Minibinder variants against an Actinomycetota DUF59 protein

A proline, its ring set in a helix just ahead of a cysteine and a pair of valines, marks the site studied here on a DUF59 domain-containing protein from Actinomycetota. The binder is a helical minibinder of 89 residues. All structures and outcomes below are computed predictions, with no experimental check.

Target sequence: MNESQIRAELNQILDPCSVVAGAPAGIEELGLVRRLSLAEGAEGLAIELTIGVTEPGCMMGASFAIRAREQLEALPGVAAVTVELDHEADWTPADIDQAYAARLATVRDARRQGVKATVS

Starting binder sequence: EKAMAIRQIREALEAVIAFAKKNGYTDKEGEFLAWIMAFARDFRDFVKELLGSERVGRKAADFIIENHKLFRNEPEEFIRRFVELLENN

Computed backbone of the complex, before any changes:
């Protein structure tokens, strides 16, 4: 397996908050996969991964880290998975995948039209 | 207008509940508690946006936190009471 395939696997871990926004997004699309390193060994693939948070003290980061470890460990040929959680919030909206950001902007524009009808 | 906003909020709540159940976010208590706190904060802002009231948004978040066991165990009853809260405020 290569880095692109691992990132695609990680992107299956959806952020529940994105469901509220109406634009479901995986942690890769949100820029939360901060570091990914792959090493082939005699026993299989060793994966090192750093998961970030969108805000300092966000408790969902631990959930993403646990889910990432479990999902990658279940992959054939993976011998070891090490996951770090980066508690420092250096994430910005610029870290979000551009295709997803465009889709989110479309949903927000549609919602703004609806908000005018509900605010008055 | 208020009825339309409440319907949108109810539909979003239903979607989140289905998502949480499908993805096992209600299975392990620790993960559920972490998730419900983040959800309550985001839903506060969502309700505030659609109903135009910071106070009602805070009440919605408080209700989610205070009734997290009902959310987890009896989601249909949770939804009914949540909608009732919005209609009465």
């Amino acid at each position: 397996m290569n880095e692109s395939q691992i990132r695609a696997e990680l992107n299956q871990i959806l952020d529940p908050c994105s469901v509220v926004a109406g634009a479901p997004a995986g942690i890769e699309e949100l820029g939360l996969v901060r570091r990914l390193s792959l090493a082939e060994g005699a026993e299989g693939l060793a994966i090192e991964l750093t998961i970030g948070v969108t805000e300092p003290g966000c408790m969902m980061g631990a959930s993403f880290a646990i889910r990432a470890r479990e999902q990658l460990e279940a992959l054939p040929g993976v011998a070891a998975v090490t996951v770090e959680l980066d508690h420092e919030a250096d994430w910005t909206p610029a870290d979000i995948d551009q295709a997803y950001a465009a889709r989110l902007a479309t949903v927000r524009d549609a919602r703004r039209q609806g908000v005018k009808a509900t605010v008055s | 207008e208020k009825a339309m906003a409440i319907r949108q909020i109810r539909e979003a709540l239903e979607a989140v509940i289905a998502f949480a159940k499908k993805n096992g976010y209600t299975d392990k208590e620790g993960e559920f508690l972490a998730w419900i706190m983040a959800f309550a904060r985001d839903f506060r802002d969502f309700v505030k946006e659609l109903l135009g009231s910071e106070r009602v948004g805070r009440k919605a978040a408080d209700f989610i936190i205070e009734n997290h066991k009902l959310f987890r165990n009896e989601p249909e009853e949770f939804i009914r009471r949540f909608v009732e809260l919005l209609e009465n405020n």

At the start, the binder's Phe19, Tyr25 and Trp35 surround that proline, target Pro16. Each variant is compared with the parent sequence, meaning the best design up to that point.

Variant 1. With glycine in place of the binder's Arg41, predicted binding stays about where it was. The arginine, on helix 2, forms a salt bridge with target Glu55, whereas glycine has no lasting contact. The charge pair seems to add little, as is common when water competes for both partners. The parent sequence is kept.

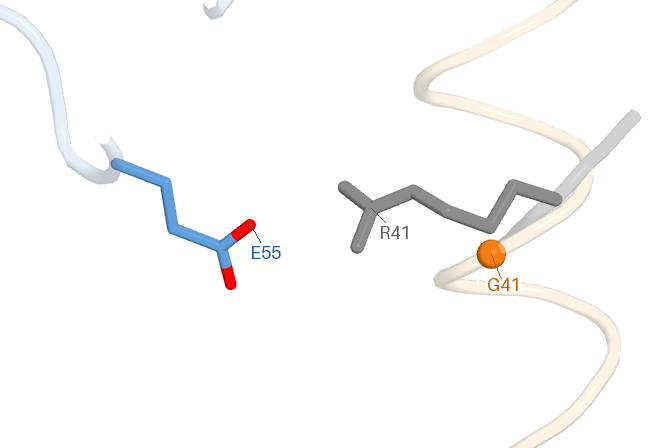
Glycine in place of Arg41 near target Glu55, with the old side chain in gray, the new residue in orange and the target's residue in blue. These views use one predicted model apiece and draw its polar contacts as dashes; the text follows the consensus of the predictions, so the two can differ.

Variant 2. For glutamine in place of Glu1, computed affinity is similar to that of the parent sequence. Neither residue keeps a regular contact with the target from the binder's N-terminal loop, so removing the charge probably has little to act on. The mutation is set aside.

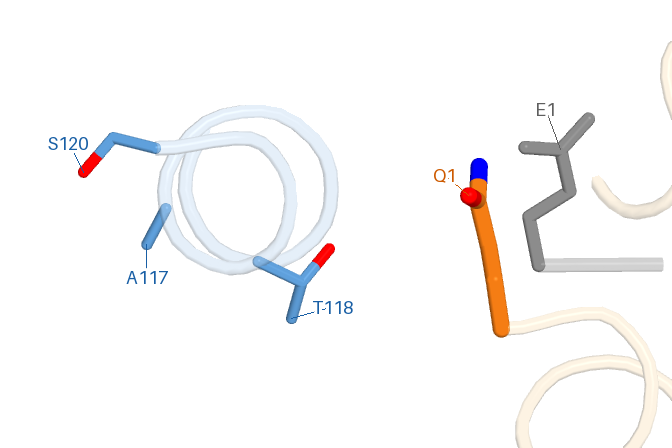
Glutamine in place of Glu1, with target Ala117, Thr118 and Ser120.

Variant 3. Isoleucine in place of Phe39 is evaluated, and the prediction is favorable. Both side chains rest against target Val20 from helix 2, and the differences appear elsewhere. Binder Ala5 gains contact with target Val115, binder Ala38 with target Met60, and binder Asp42 with target Val20, which binder Phe46 no longer reaches. A smaller, still hydrophobic side chain may let both helices settle better against the site. This variant becomes the parent sequence.

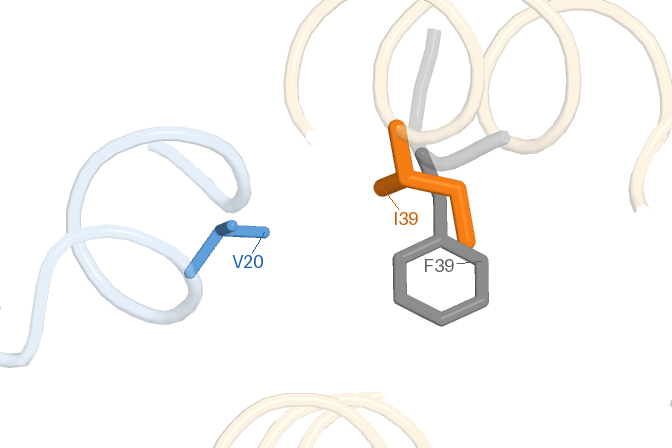
Isoleucine in place of Phe39, beside target Val20.

Variant 4. With methionine in place of Glu1, the binder is expected to hold the target about as tightly as the parent sequence does. In the current parent, Glu1 lies against target Val115 and Val119. Methionine instead meets target Val115 and Lys116 and makes a backbone hydrogen bond to target Thr118. The exchange appears to be an even one, and Glu1 stays.

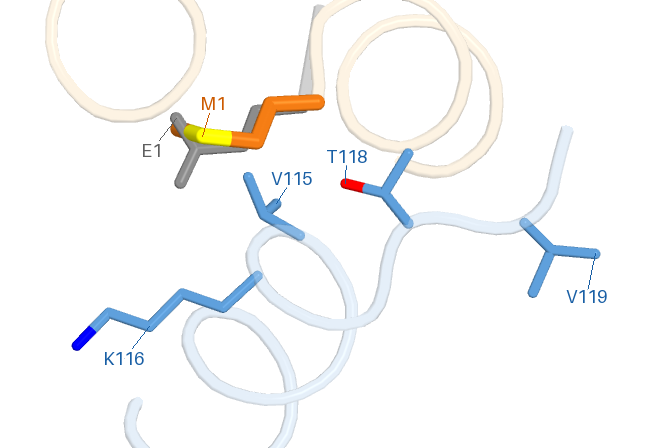
Methionine in place of Glu1, with target Val115, Lys116, Thr118 and Val119.

Variant 5. Bearing threonine in place of Tyr25, the binder is predicted to bind less strongly. From the loop between helices 1 and 2, tyrosine covers target Pro16, Met60 and Arg67 and hydrogen-bonds to that arginine. Threonine only grazes Arg67. It keeps a hydroxyl, but apparently lacks the reach and broad face of the ring. Tyr25 is retained.

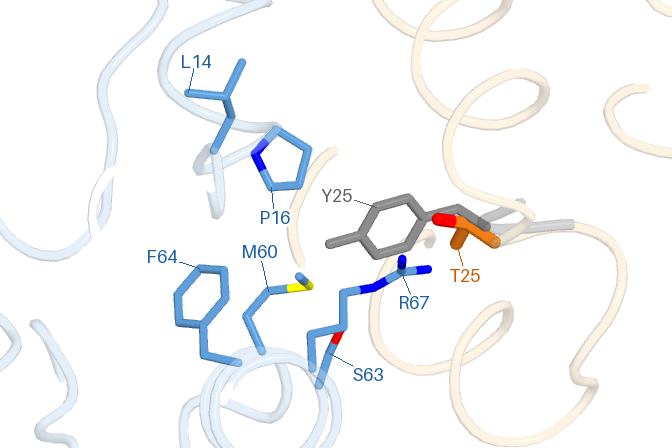
Threonine in place of Tyr25, among target residues including Pro16, Met60 and Arg67.

Variant 6. When it comes to serine in place of Glu1, modelled binding gets better. Glutamate leans on target Val115 and Val119, while serine just brushes target Val115 and Lys116, so the contacts do not explain the gain. Loss of charge alone is an unlikely cause, since glutamine and methionine make no clear difference; a short side chain may simply fit this chain end better. Ser1 joins Ile39 in the parent sequence.

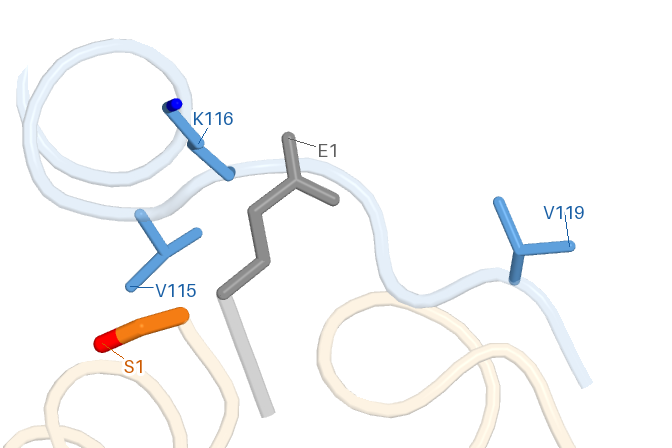
Serine in place of Glu1, with target Val115, Lys116 and Val119.

Variant 7. For tryptophan in place of Phe43, predicted affinity is lower than the parent's. Either ring reaches target Val20 from helix 2, but with tryptophan the neighboring binder residue Asp42 loses its own contact with that valine. The larger indole probably crowds a spot that several binder side chains share. The mutation is dropped.

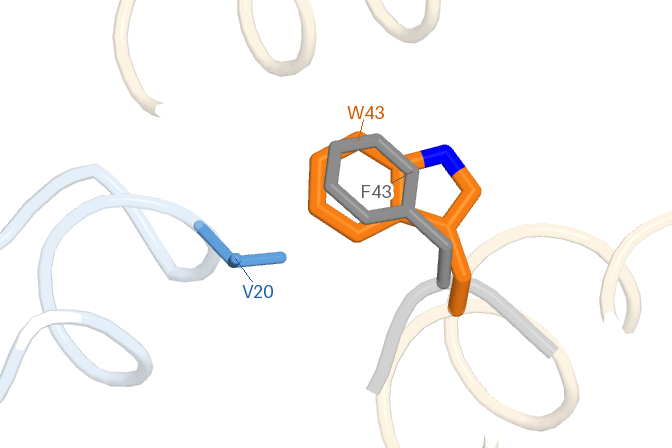
Tryptophan in place of Phe43, beside target Val20.

Variant 8. Glutamate in place of Tyr25 is evaluated, and the computed effect on binding is strongly unfavorable. The parent's loop tyrosine lies across target Pro16, Met60 and Arg67. The variant cannot be placed reliably on the target, so its contacts are unknown. A carboxylate could in principle pair with Arg67, but it is a poor partner for proline and methionine. Together with the threonine result, this suggests that the ring's packing matters here. The parent sequence stands.

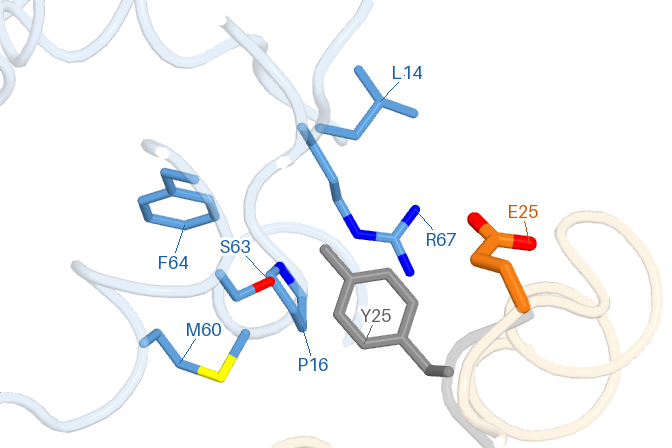
Glutamate in place of Tyr25, overlaid on the parent's pose, with target residues including Pro16, Met60 and Arg67.

Variant 9. With alanine in place of Met4, the modelled binder holds on about as tightly as its parent. Methionine, early in helix 1, touches target Val115, and alanine touches target Thr118 instead. The long side chain looks dispensable, but trimming it brings no advantage, and Met4 remains.

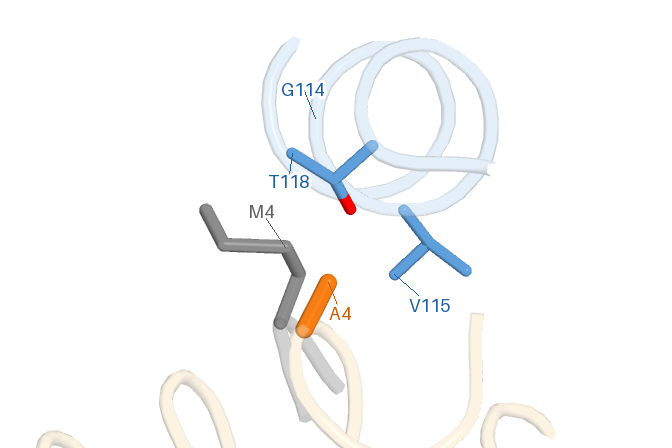
Alanine in place of Met4, with target Gly114, Val115 and Thr118.

Variant 10. Carrying lysine in place of Arg41, the binder is expected to bind with essentially unchanged strength. Lysine preserves both the positive charge and the salt bridge to target Glu55. That is consistent with a position that also tolerates glycine. The parent sequence is unchanged.

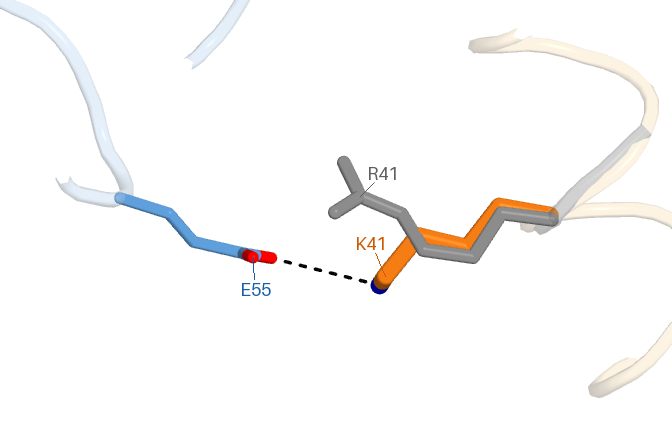
Lysine in place of Arg41, near target Glu55.

Variant 11. With tryptophan in place of Met4, predicted binding gets worse. Tryptophan keeps methionine's contact with target Val115 and adds target Gly114. However, binder Ala5 parts from Val115, and binder Gln8 loses both its packing against target Arg111 and its hydrogen bond to that residue's backbone. Since alanine is tolerated here, the likely trouble is bulk that shifts the start of helix 1. The mutation is not kept.

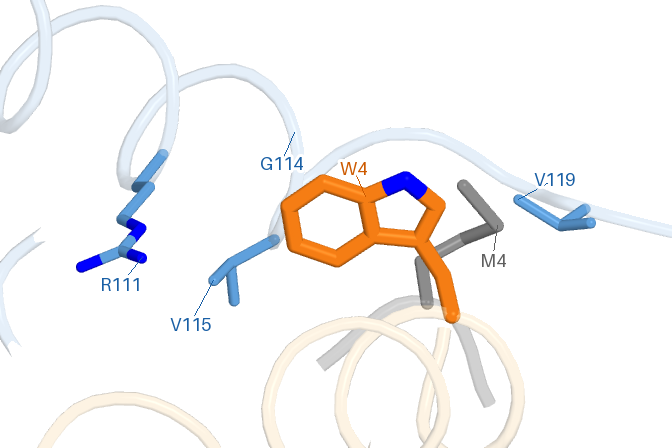
Tryptophan in place of Met4, with target Arg111, Gly114, Val115 and Val119.

Variant 12. For aspartate in place of Val16, computed affinity is far lower than the parent's. This helix 1 valine nestles against the target's Val19 and Val20. With aspartate, no trustworthy arrangement of the complex emerges. Burying a charge against nonpolar side chains would strip away its water and offer nothing in return, which plausibly accounts for the large loss. Val16 stays.

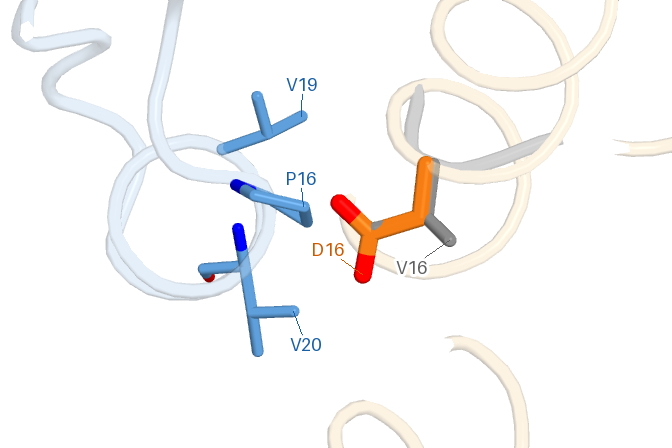
Aspartate in place of Val16, overlaid on the parent's pose, with target Pro16, Val19 and Val20.

Variant 13. Tyrosine in place of Gln8 is assessed, and the predicted effect is neutral. From helix 1, glutamine lies along target Arg111 and hydrogen-bonds to its backbone. Tyrosine gives up that bond but spreads over target Arg111, Gly114 and Val115, so wider packing may offset the lost polar contact. The parent sequence keeps Gln8.

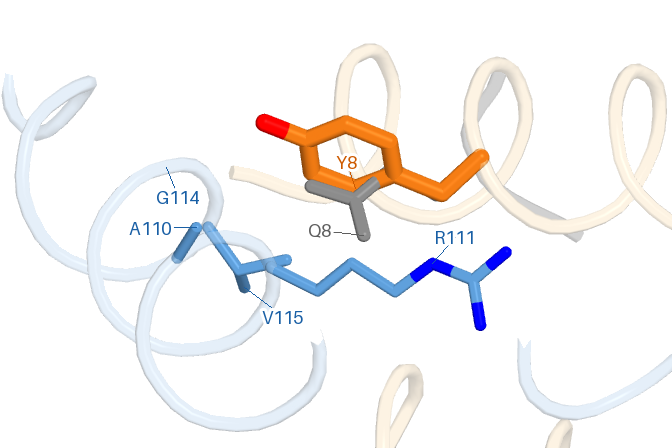
Tyrosine in place of Gln8, with target Ala110, Arg111, Gly114 and Val115.

Variant 14. With methionine in place of Trp35, the binder is predicted to hold the target far more tightly than the parent sequence does. Tryptophan, on helix 2, presses against target Pro16 and Met60, while methionine keeps only Pro16. The contacts alone do not account for such a gain. One possibility is that a slim, flexible chain fits around the proline where the rigid indole is too bulky. Met35 is carried forward with Ser1 and Ile39.

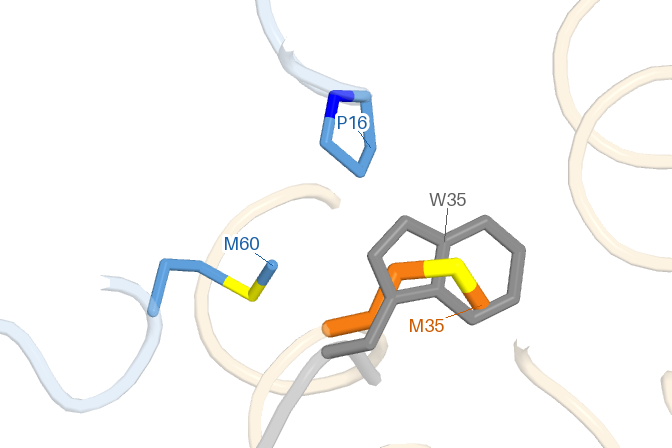
Methionine in place of Trp35, with target Pro16 and Met60.

Variant 15. Bearing glycine in place of Ala3, the binder shows much the same computed binding strength. Neither residue has a persistent target contact from the beginning of helix 1. Glycine tends to loosen helices, but that may matter little so near the terminus. Ala3 is retained.

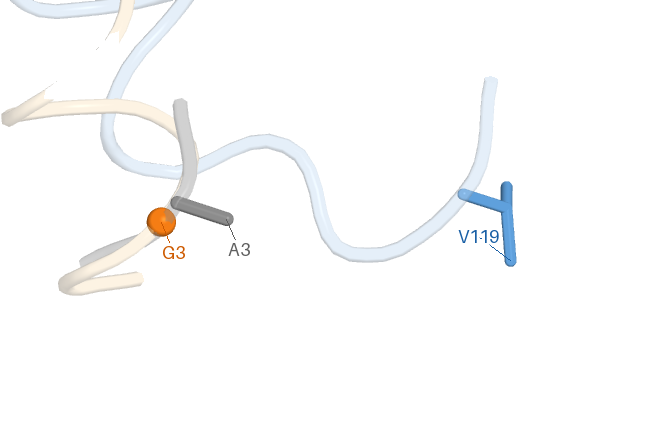
Glycine in place of Ala3, with target Val119.

Variant 16. As for leucine in place of Arg41, predicted binding stays roughly level. The salt bridge to target Glu55 disappears and leucine finds no stable partner, while binder Met37 comes into contact with target Met59. Glycine, lysine and leucine all rank close to arginine, which suggests the bridge is optional. The mutation is set aside.

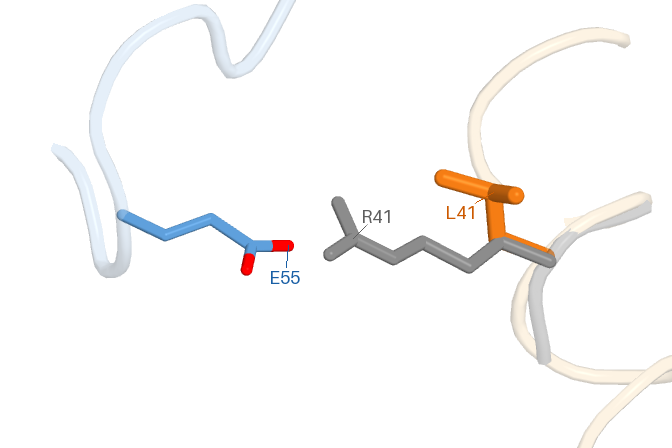
Leucine in place of Arg41, near target Glu55.

The best design overall is variant 14, with serine in place of Glu1, methionine in place of Trp35 and isoleucine in place of Phe39. Its predicted binding is far better than that of the start, and its interface is modelled with confidence.

Final binder sequence: SKAMAIRQIREALEAVIAFAKKNGYTDKEGEFLAMIMAIARDFRDFVKELLGSERVGRKAADFIIENHKLFRNEPEEFIRRFVELLENN

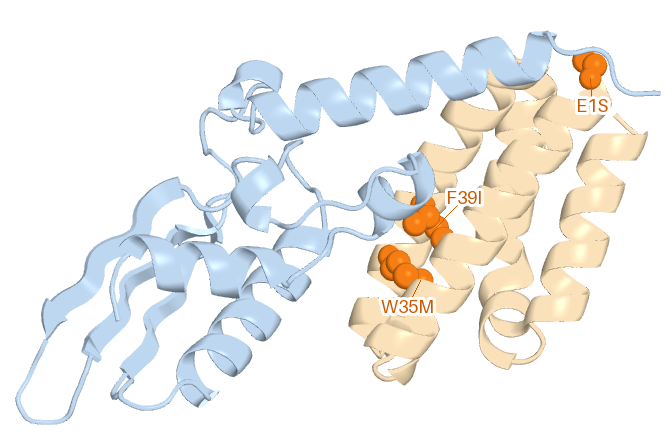
The whole final complex, with the target in pale blue, the binder in pale orange and the side chains that differ from the start as orange spheres.

The predictions favor a well-fitted hydrophobic surface over target Pro16, Val19 and Val20. Binder Val16 meets this patch with a compact nonpolar side chain, and binder Tyr25 extends the cover to target Met60 and Arg67 with its ring. On helix 2, moderate size is preferred: methionine at position 35 and isoleucine at 39 outrank the larger aromatics, and phenylalanine at 43 outranks tryptophan. Binder Phe19 also lies on the patch, and binder Glu31 and Glu49 pair with target Arg67 and Arg112 respectively, though no variant tests their worth.

Toward target Val115, serine is favored at binder position 1, where the final model shows a hydrogen bond between the two backbones. Binder positions 3, 8 and 41 tolerate the mutations tried, and position 4 accepts methionine or alanine. By these predictions, a binder should avoid a negative charge at 16 or 25, the loss of the ring at 25, and tryptophan at 4, 35 or 43.